A nanobody against an NlpC/P60 domain-containing protein

The surface this nanobody covers has two parts: an extended stretch near the start of the target chain, rich in proline and valine, and a neighbouring helical face where arginines lie among hydrophobic side chains. The target is an NlpC/P60 domain-containing protein from Actinomycetota, and the sequence may represent just one domain of it. All structures and binding outcomes here come from computation, and none has been measured.

Target sequence: MQQPEVVPPGQRAAHIALRAVGVPYRWGGESPESGFDCSGLVRWAYGRIGIDLPHSSYALYGEGRRVAESRLESGDVLFFEGLGHVGLYLGRGRMVHAPQSGRSVEVVHLGIGSLGYGGQLIGARRFAPT

Starting nanobody: QVQLVESGGGLVQAGGTLKLSCAASGSLSSSSEVAWYRQAPGKQRELVASIFRDGETLYADSVKGRFTISKDNAENTLYLRMNSLKPEDTAVYYCKADVLVRGVFLNYWGQGTQVTVSS

Folding the sequences together gives this model.
């Protein structure tokens, strides 16, 4: 009998979000068909694994377990821009996010100038079950 | 435990149609996601289509409009209907089921079925 691969829930949510790379940003969007805003991508990815999250970056910040920057894991939700922006951590200093109108879901490196996302990390939250 | 067995692959002319089946030994209705992946020689395994537990489907851009994923929970079988086949669809096709167990996902894979599309 073939042994299954074991995947932590946060890692699975992050991998699902990666499937959305190239989907256009749409304010209020929460599906690949309608497009995504930043919290809509997070809600959609976690919804695929049965975790129902609010479509609001501010509400997301008030939920989940707080995570220190030194302990980030794949699937953690990262907050920026006074809680006005969120993305999903991929590990190794990368995140997937829906950035803004006129752009599409993309992967960026955190804290890297013109080639990366330069916003200051406000905090992180973990929504996957322990 | 879930065992997955694919069938229905074969050699077909470009423009042709095939229907793949994946028989499961465990319940597909309890799976978080059931999916078809494919791997061409020398390439990474890629998602073709998936169905989540809530019924939402996803398709790779390269197959949208040509392939249809479906499942029959009573027969415990996942299907992939492939129309308008192209030589670039040539690959081994794998069935996958993801099941949440004790806080982690377990990914079960089938053995694969070869699809070859001649030009």
């Amino acid at each position: 009998m073939q042994q299954p691969e074991v995947v932590p829930p946060g890692q699975r949510a992050a991998h699902i979000a990666l499937r959305a790379v190239g989907v256009p940003y749409r304010w209020g969007g929460e599906s690949p068909e309608s497009g995504f805003d930043c919290s809509g991508l997070v809600r959609w990815a976690y919804g695929r694994i049965g975790i129902d999250l609010p479509h609001s970056s501010y509400a997301l910040y008030g939920e989940g377990r707080r995570v220190a920057e030194s302990r980030l894991e794949s699937g953690d939700v990262l907050f920026f821009e006074g809680l006005g922006h969120v993305g999903l951590y991929l590990g190794r200093g990368r995140m997937v996010h829906a950035p803004q109108s006129g752009r599409s879901v993309e992967v960026v490196h955190l804290g890297i100038g013109s080639l990366g996302y330069g916003g200051q990390l406000i905090g992180a939250r973990r929504f996957a079950p322990t | 435990q879930v065992q997955l067995v694919e069938s229905g692959g074969g050699l077909v002319q470009a423009g042709g149609t095939l229907k793949l089946s994946c028989a499961a030994s465990g319940s597909l209705s309890s799976s978080s996601e059931v999916a078809w992946y494919r791997q061409a020689p020398g390439k990474q395994r890629e998602l073709v289509a998936s169905i989540f537990r809530d019924g939402e489907t996803l398709y790779a851009d390269s197959v949208k409009g040509r392939f249809t994923i479906s499942k029959d929970n009573a027969e415990n079988t996942l299907y992939l209907r492939m129309n308008s086949l192209k030589p670039e669809d040539t690959a081994v096709y794998y069935c996958k089921a993801d099941v949440l167990v004790r806080g982690v996902f377990l990914n079960y894979w089938g053995q694969g079925t070869q699809v070859t599309v001649s030009s």

Residues are numbered sequentially along each chain, without an antibody numbering scheme. At the start, the binder's CDR3 loop runs alongside target Pro4 to Pro9, making backbone hydrogen bonds with Glu5 and Val7. On the helical face, CDR1 meets target Arg12 and Arg19, while CDR2 meets Trp44 and Arg48. Each mutant is made from the best design so far and compared with it, and every substitution is in the binder.

1. S50I, in CDR2, is predicted to diminish binding sharply. The original serine only grazes target Arg19, and with isoleucine the model cannot place the nanobody reliably. A bulkier, branched side chain may crowd this spot, so a light contact need not mean there is room to spare. Ser50 stays.

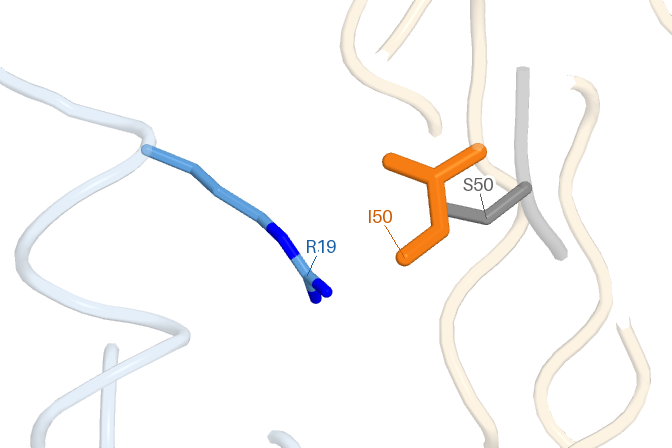
S50I beside target Arg19, with the old side chain in gray, the new one in orange and target residues in blue. Dashes in these pictures mark polar contacts in a single prediction; some don't hold up in repeat predictions, and the text doesn't count them.

2. The CDR2 mutant F52M ranks far lower. Binder Phe52 rests against target Arg48, and the methionine version has no dependable binding position. An aromatic ring offers arginine a flat face to lie against, which a flexible chain probably cannot reproduce. Phe52 is kept.

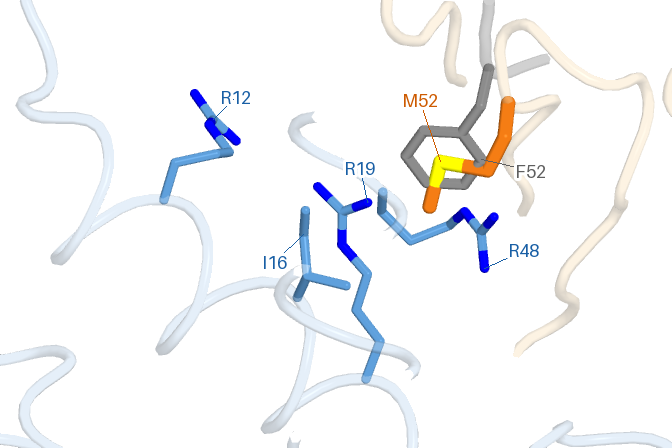
F52M with target Arg12, Ile16, Arg19 and Arg48.

3. D98S, in CDR3, is predicted to boost binding. The aspartate sits against target Arg12 in a salt bridge, whereas the serine makes a hydrogen bond to it. Binder Glu33 already pairs with that arginine, so a small neutral partner may serve it at less cost than a second acid that must shed its water. Ser98 is carried forward.

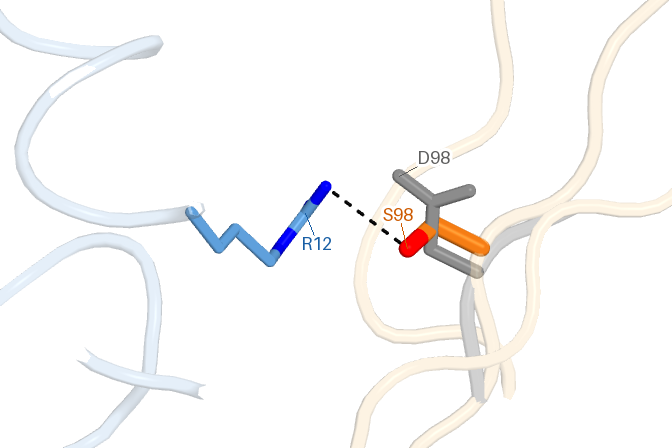
D98S next to target Arg12.

4. With S98R, the design ranks much lower. Serine's hydrogen bond to target Arg12 is gone, and no convincing complex emerges. A long, positive side chain beside Arg12 would be expected to bring both crowding and repulsion. Ser98 remains.

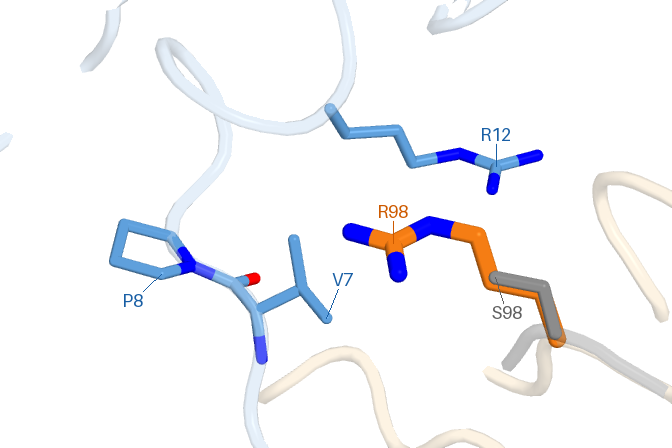
S98R laid onto the earlier design's pose, with target Val7, Pro8 and Arg12.

5. L58F, in CDR2, ranks higher. Leu58, which began against target Trp44, lies against target Arg19 in the best design so far, and phenylalanine keeps that partner. Its broader surface may cover the arginine better, and the gain comes even though binder Tyr37 loses its hydrogen bond to Arg19. Phe58 joins Ser98 in the design.

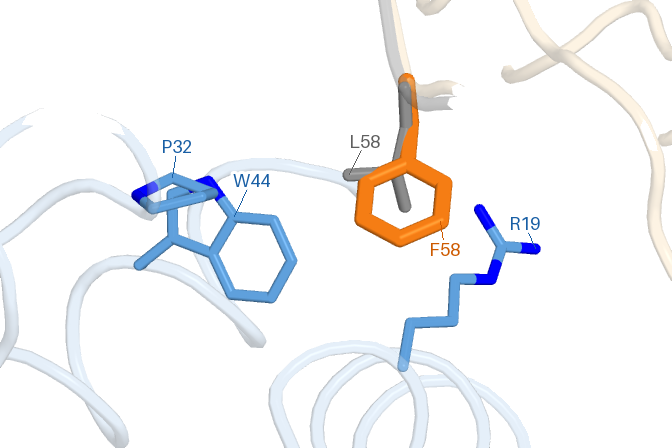
L58F with target Arg19, Pro32 and Trp44.

6. F58T is predicted to diminish binding. Where phenylalanine leans on target Arg19, threonine makes no lasting contact with the target. It is probably too short to bridge the gap, so Phe58 is retained.

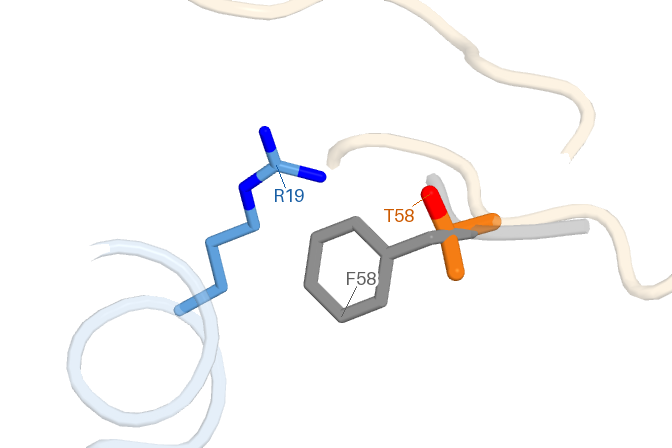
F58T near target Arg19.

7. F52L ranks far below the best design so far. Binder Phe52 now contacts target Ile16 as well as Arg48, and with leucine the model finds no trustworthy arrangement of the two proteins. Like methionine, leucine is hydrophobic but lacks a ring, which suggests that shape matters here. Phe52 stays.

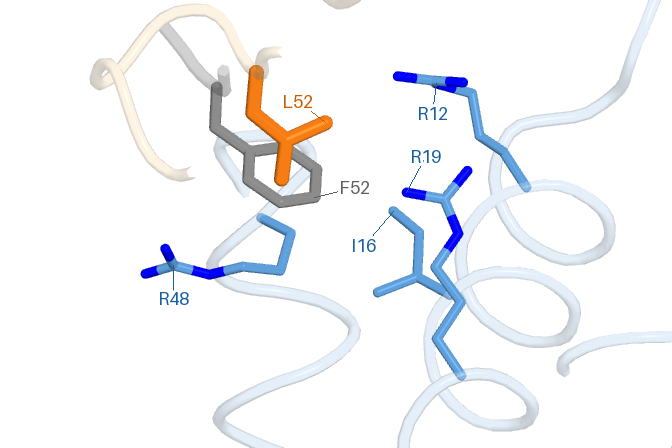
F52L among target Arg12, Ile16, Arg19 and Arg48.

8. For F52V, the prediction is a steep drop in binding. Valine is much shorter than the phenylalanine that spans target Ile16 and Arg48, and the complex again becomes uncertain. The results with methionine, leucine and valine all point to a need for a large, flat side chain, and Phe52 is left in place.

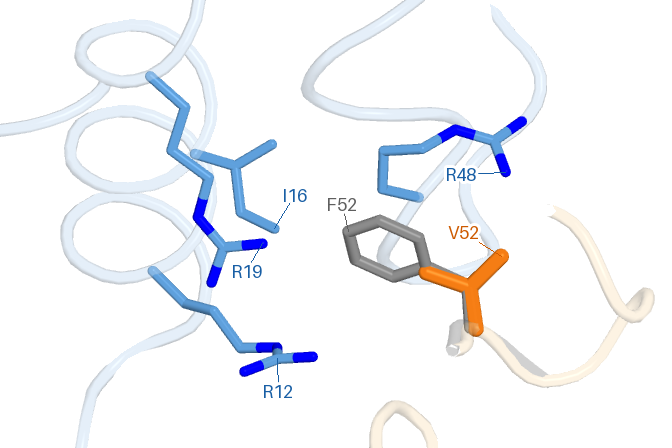
F52V superimposed on the earlier design's pose, with target Arg12, Ile16, Arg19 and Arg48.

9. G103P, in CDR3, is predicted to boost binding. Glycine and proline both merely brush target Pro9 and Pro129, so the contacts do not explain the gain. Proline restricts the backbone and may help hold the loop in its binding shape. Pro103 is adopted alongside Phe58 and Ser98.

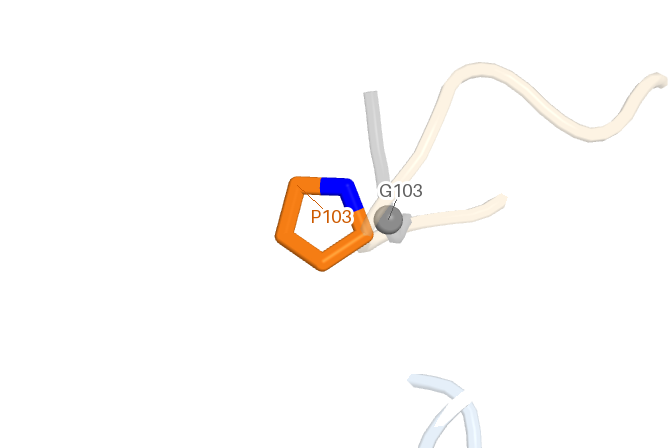
G103P, with no target residue close enough to be drawn.

10. The CDR3 mutant L100N ranks about level with the best design so far. Leucine rests on target Pro129, while asparagine only skims target Ile49. The leucine contact appears to contribute little, but with nothing gained by replacing it, Leu100 stays.

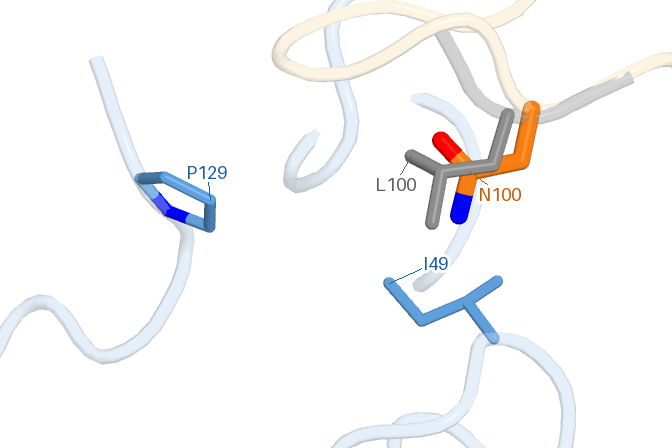
L100N with target Ile49 and Pro129.

11. L100R ranks lower. Arginine keeps leucine's contact with target Pro129, but binder Gln1 loses touch with target Met1, and binder Glu56 loses its hydrogen bond to target Trp44. Since neutral asparagine is tolerated, the trouble may be arginine's length or its positive charge near an arginine-rich face. Leu100 is kept.

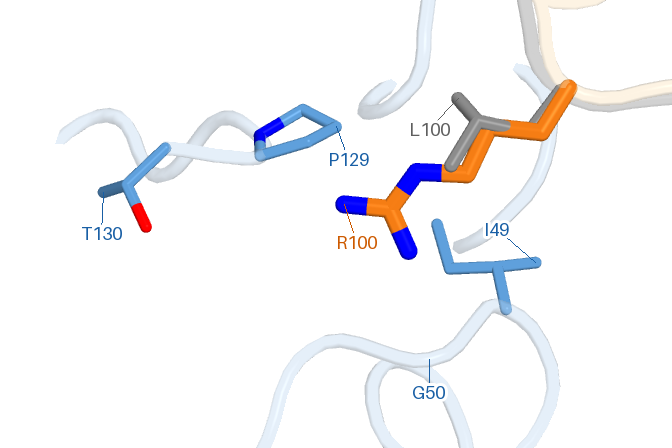
L100R with target Ile49, Gly50, Pro129 and Thr130.

12. L106S, in CDR3, is predicted to diminish binding greatly. The leucine nestles against target Pro4 and Val6, and with serine the nanobody's placement becomes unreliable. A small polar residue probably leaves this hydrophobic patch uncovered, weakening support for the backbone hydrogen bonds on either side. Leu106 remains.

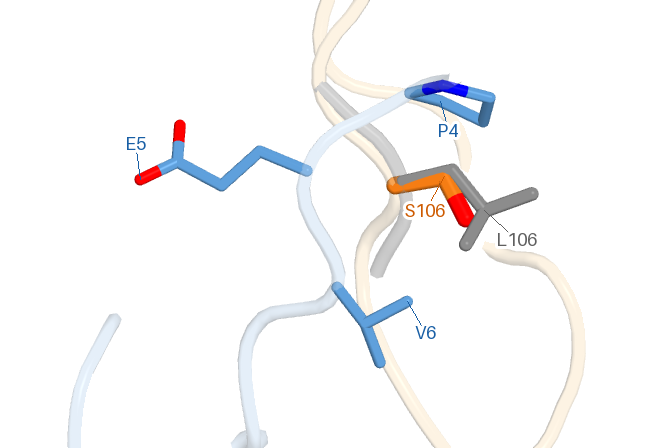
L106S placed on the earlier design's pose, beside target Pro4, Glu5 and Val6.

13. Y108F, also in CDR3, leaves predicted binding essentially unchanged. Either ring lies against target Pro4, so the tyrosine hydroxyl seems dispensable. Binder Gln1 loses its contact with target Met1 at no evident cost. The design keeps Tyr108.

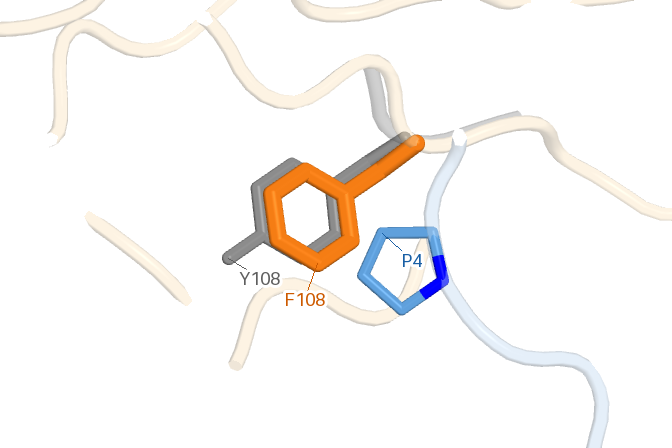
Y108F next to target Pro4.

14. F58M ranks about the same as the best design so far. Methionine preserves the contact with target Arg19 and also reaches target Trp44, while binder Ser50 loses a hydrogen bond it has been making to Arg19. With phenylalanine and methionine ahead of leucine and threonine, reach seems to matter more here than aromaticity. Phe58 stays.

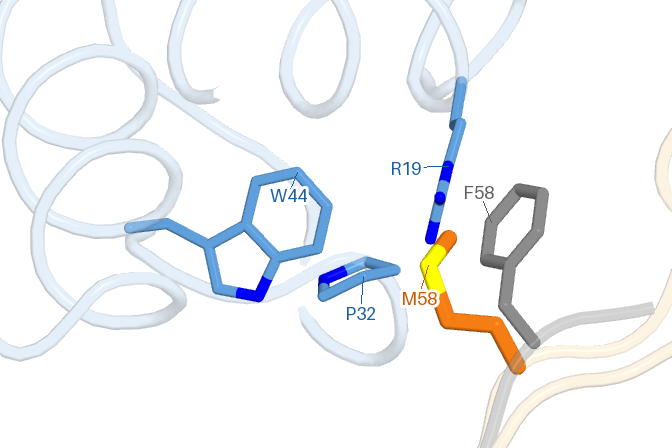
F58M with target Arg19, Pro32 and Trp44.

15. F105Y, in CDR3, makes little difference to predicted binding. Both residues form a backbone hydrogen bond with target Val7 and fit against target Pro9, Arg12 and Ile49. Tyrosine adds a hydrogen bond to the Ile49 backbone, but the bonds from binder Ser32 to target Arg12 and binder Ser50 to target Arg19 disappear, perhaps cancelling the benefit. Phe105 is retained.

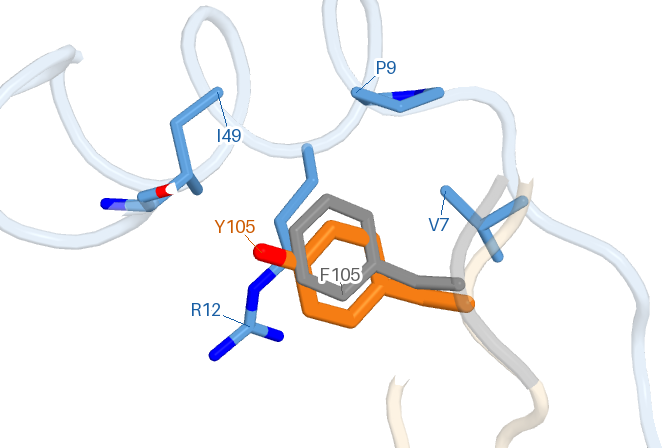
F105Y with target Val7, Pro9, Arg12 and Ile49.

16. S32N, in CDR1, is predicted to boost binding. Asparagine keeps serine's hydrogen bond to target Arg12 and adds one to the backbone of target Arg48. Its amide can both accept and donate hydrogen bonds, which plausibly lets it link the two sites. An unfavorable close approach between binder Lys96 and target Arg19 also disappears. Asn32 is carried forward.

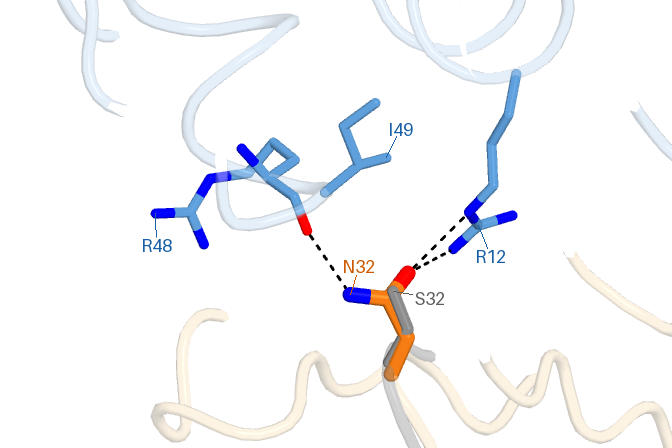
S32N with target Arg12, Arg48 and Ile49.

17. N32K ranks lower. Lysine gives up asparagine's hydrogen bonds and only grazes target Arg12, whose positive charge it shares. Like charges also draw close elsewhere, binder Lys96 to target Arg19 and binder Glu56 to target Glu33. A regained contact between binder Leu100 and target Pro129 evidently does not compensate, and Asn32 stays.

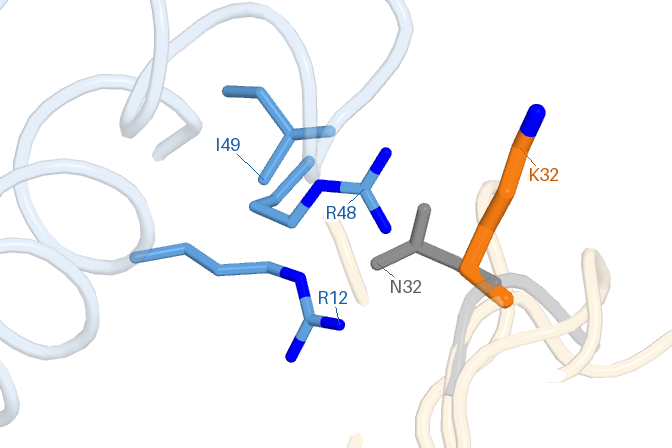
N32K with target Arg12, Arg48 and Ile49.

The best design overall is S32N/L58F/D98S/G103P. It ranks far higher than the starting nanobody, and its interface is predicted with confidence.

Final nanobody: QVQLVESGGGLVQAGGTLKLSCAASGSLSSSNEVAWYRQAPGKQRELVASIFRDGETFYADSVKGRFTISKDNAENTLYLRMNSLKPEDTAVYYCKASVLVRPVFLNYWGQGTQVTVSS

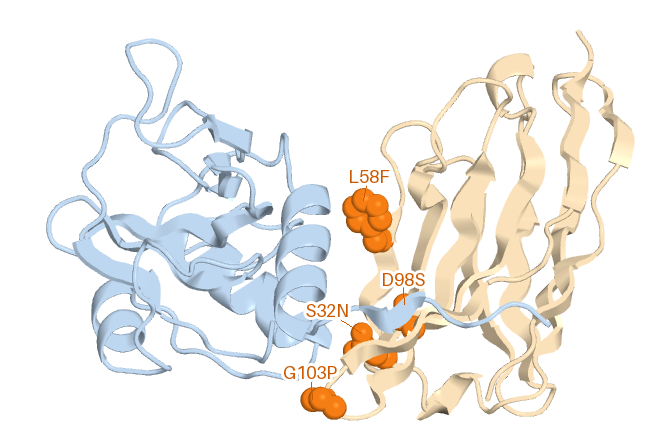
The whole final complex, with the target in pale blue, the binder in pale orange and the side chains that differ from the start as orange spheres.

Along the target's extended stretch, the predictions favor a CDR3 that pairs backbone to backbone with Glu5 and Val7 and covers the nearby hydrophobic surface. Binder Leu106 lies over target Pro4 and Val6, phenylalanine or tyrosine serves at binder positions 105 and 108, and proline is preferred to glycine at 103.

On the helical face, they favor binder Phe52 against target Ile16 and Arg48, and a long hydrophobic side chain, phenylalanine or methionine, at 58 against target Arg19. Around target Arg12, the compact, neutral hydrogen bonding of binder Asn32 and Ser98 does best. Binder Glu33 retains salt bridges to target Arg12 and Arg19, as do binder Asp54 and Glu56 to target Arg48, though these acids are never varied.

The predictions argue against positive side chains at binder positions 32, 98 and 100, a bulky isoleucine at 50, loss of the ring at 52, and short polar residues at 58 or 106.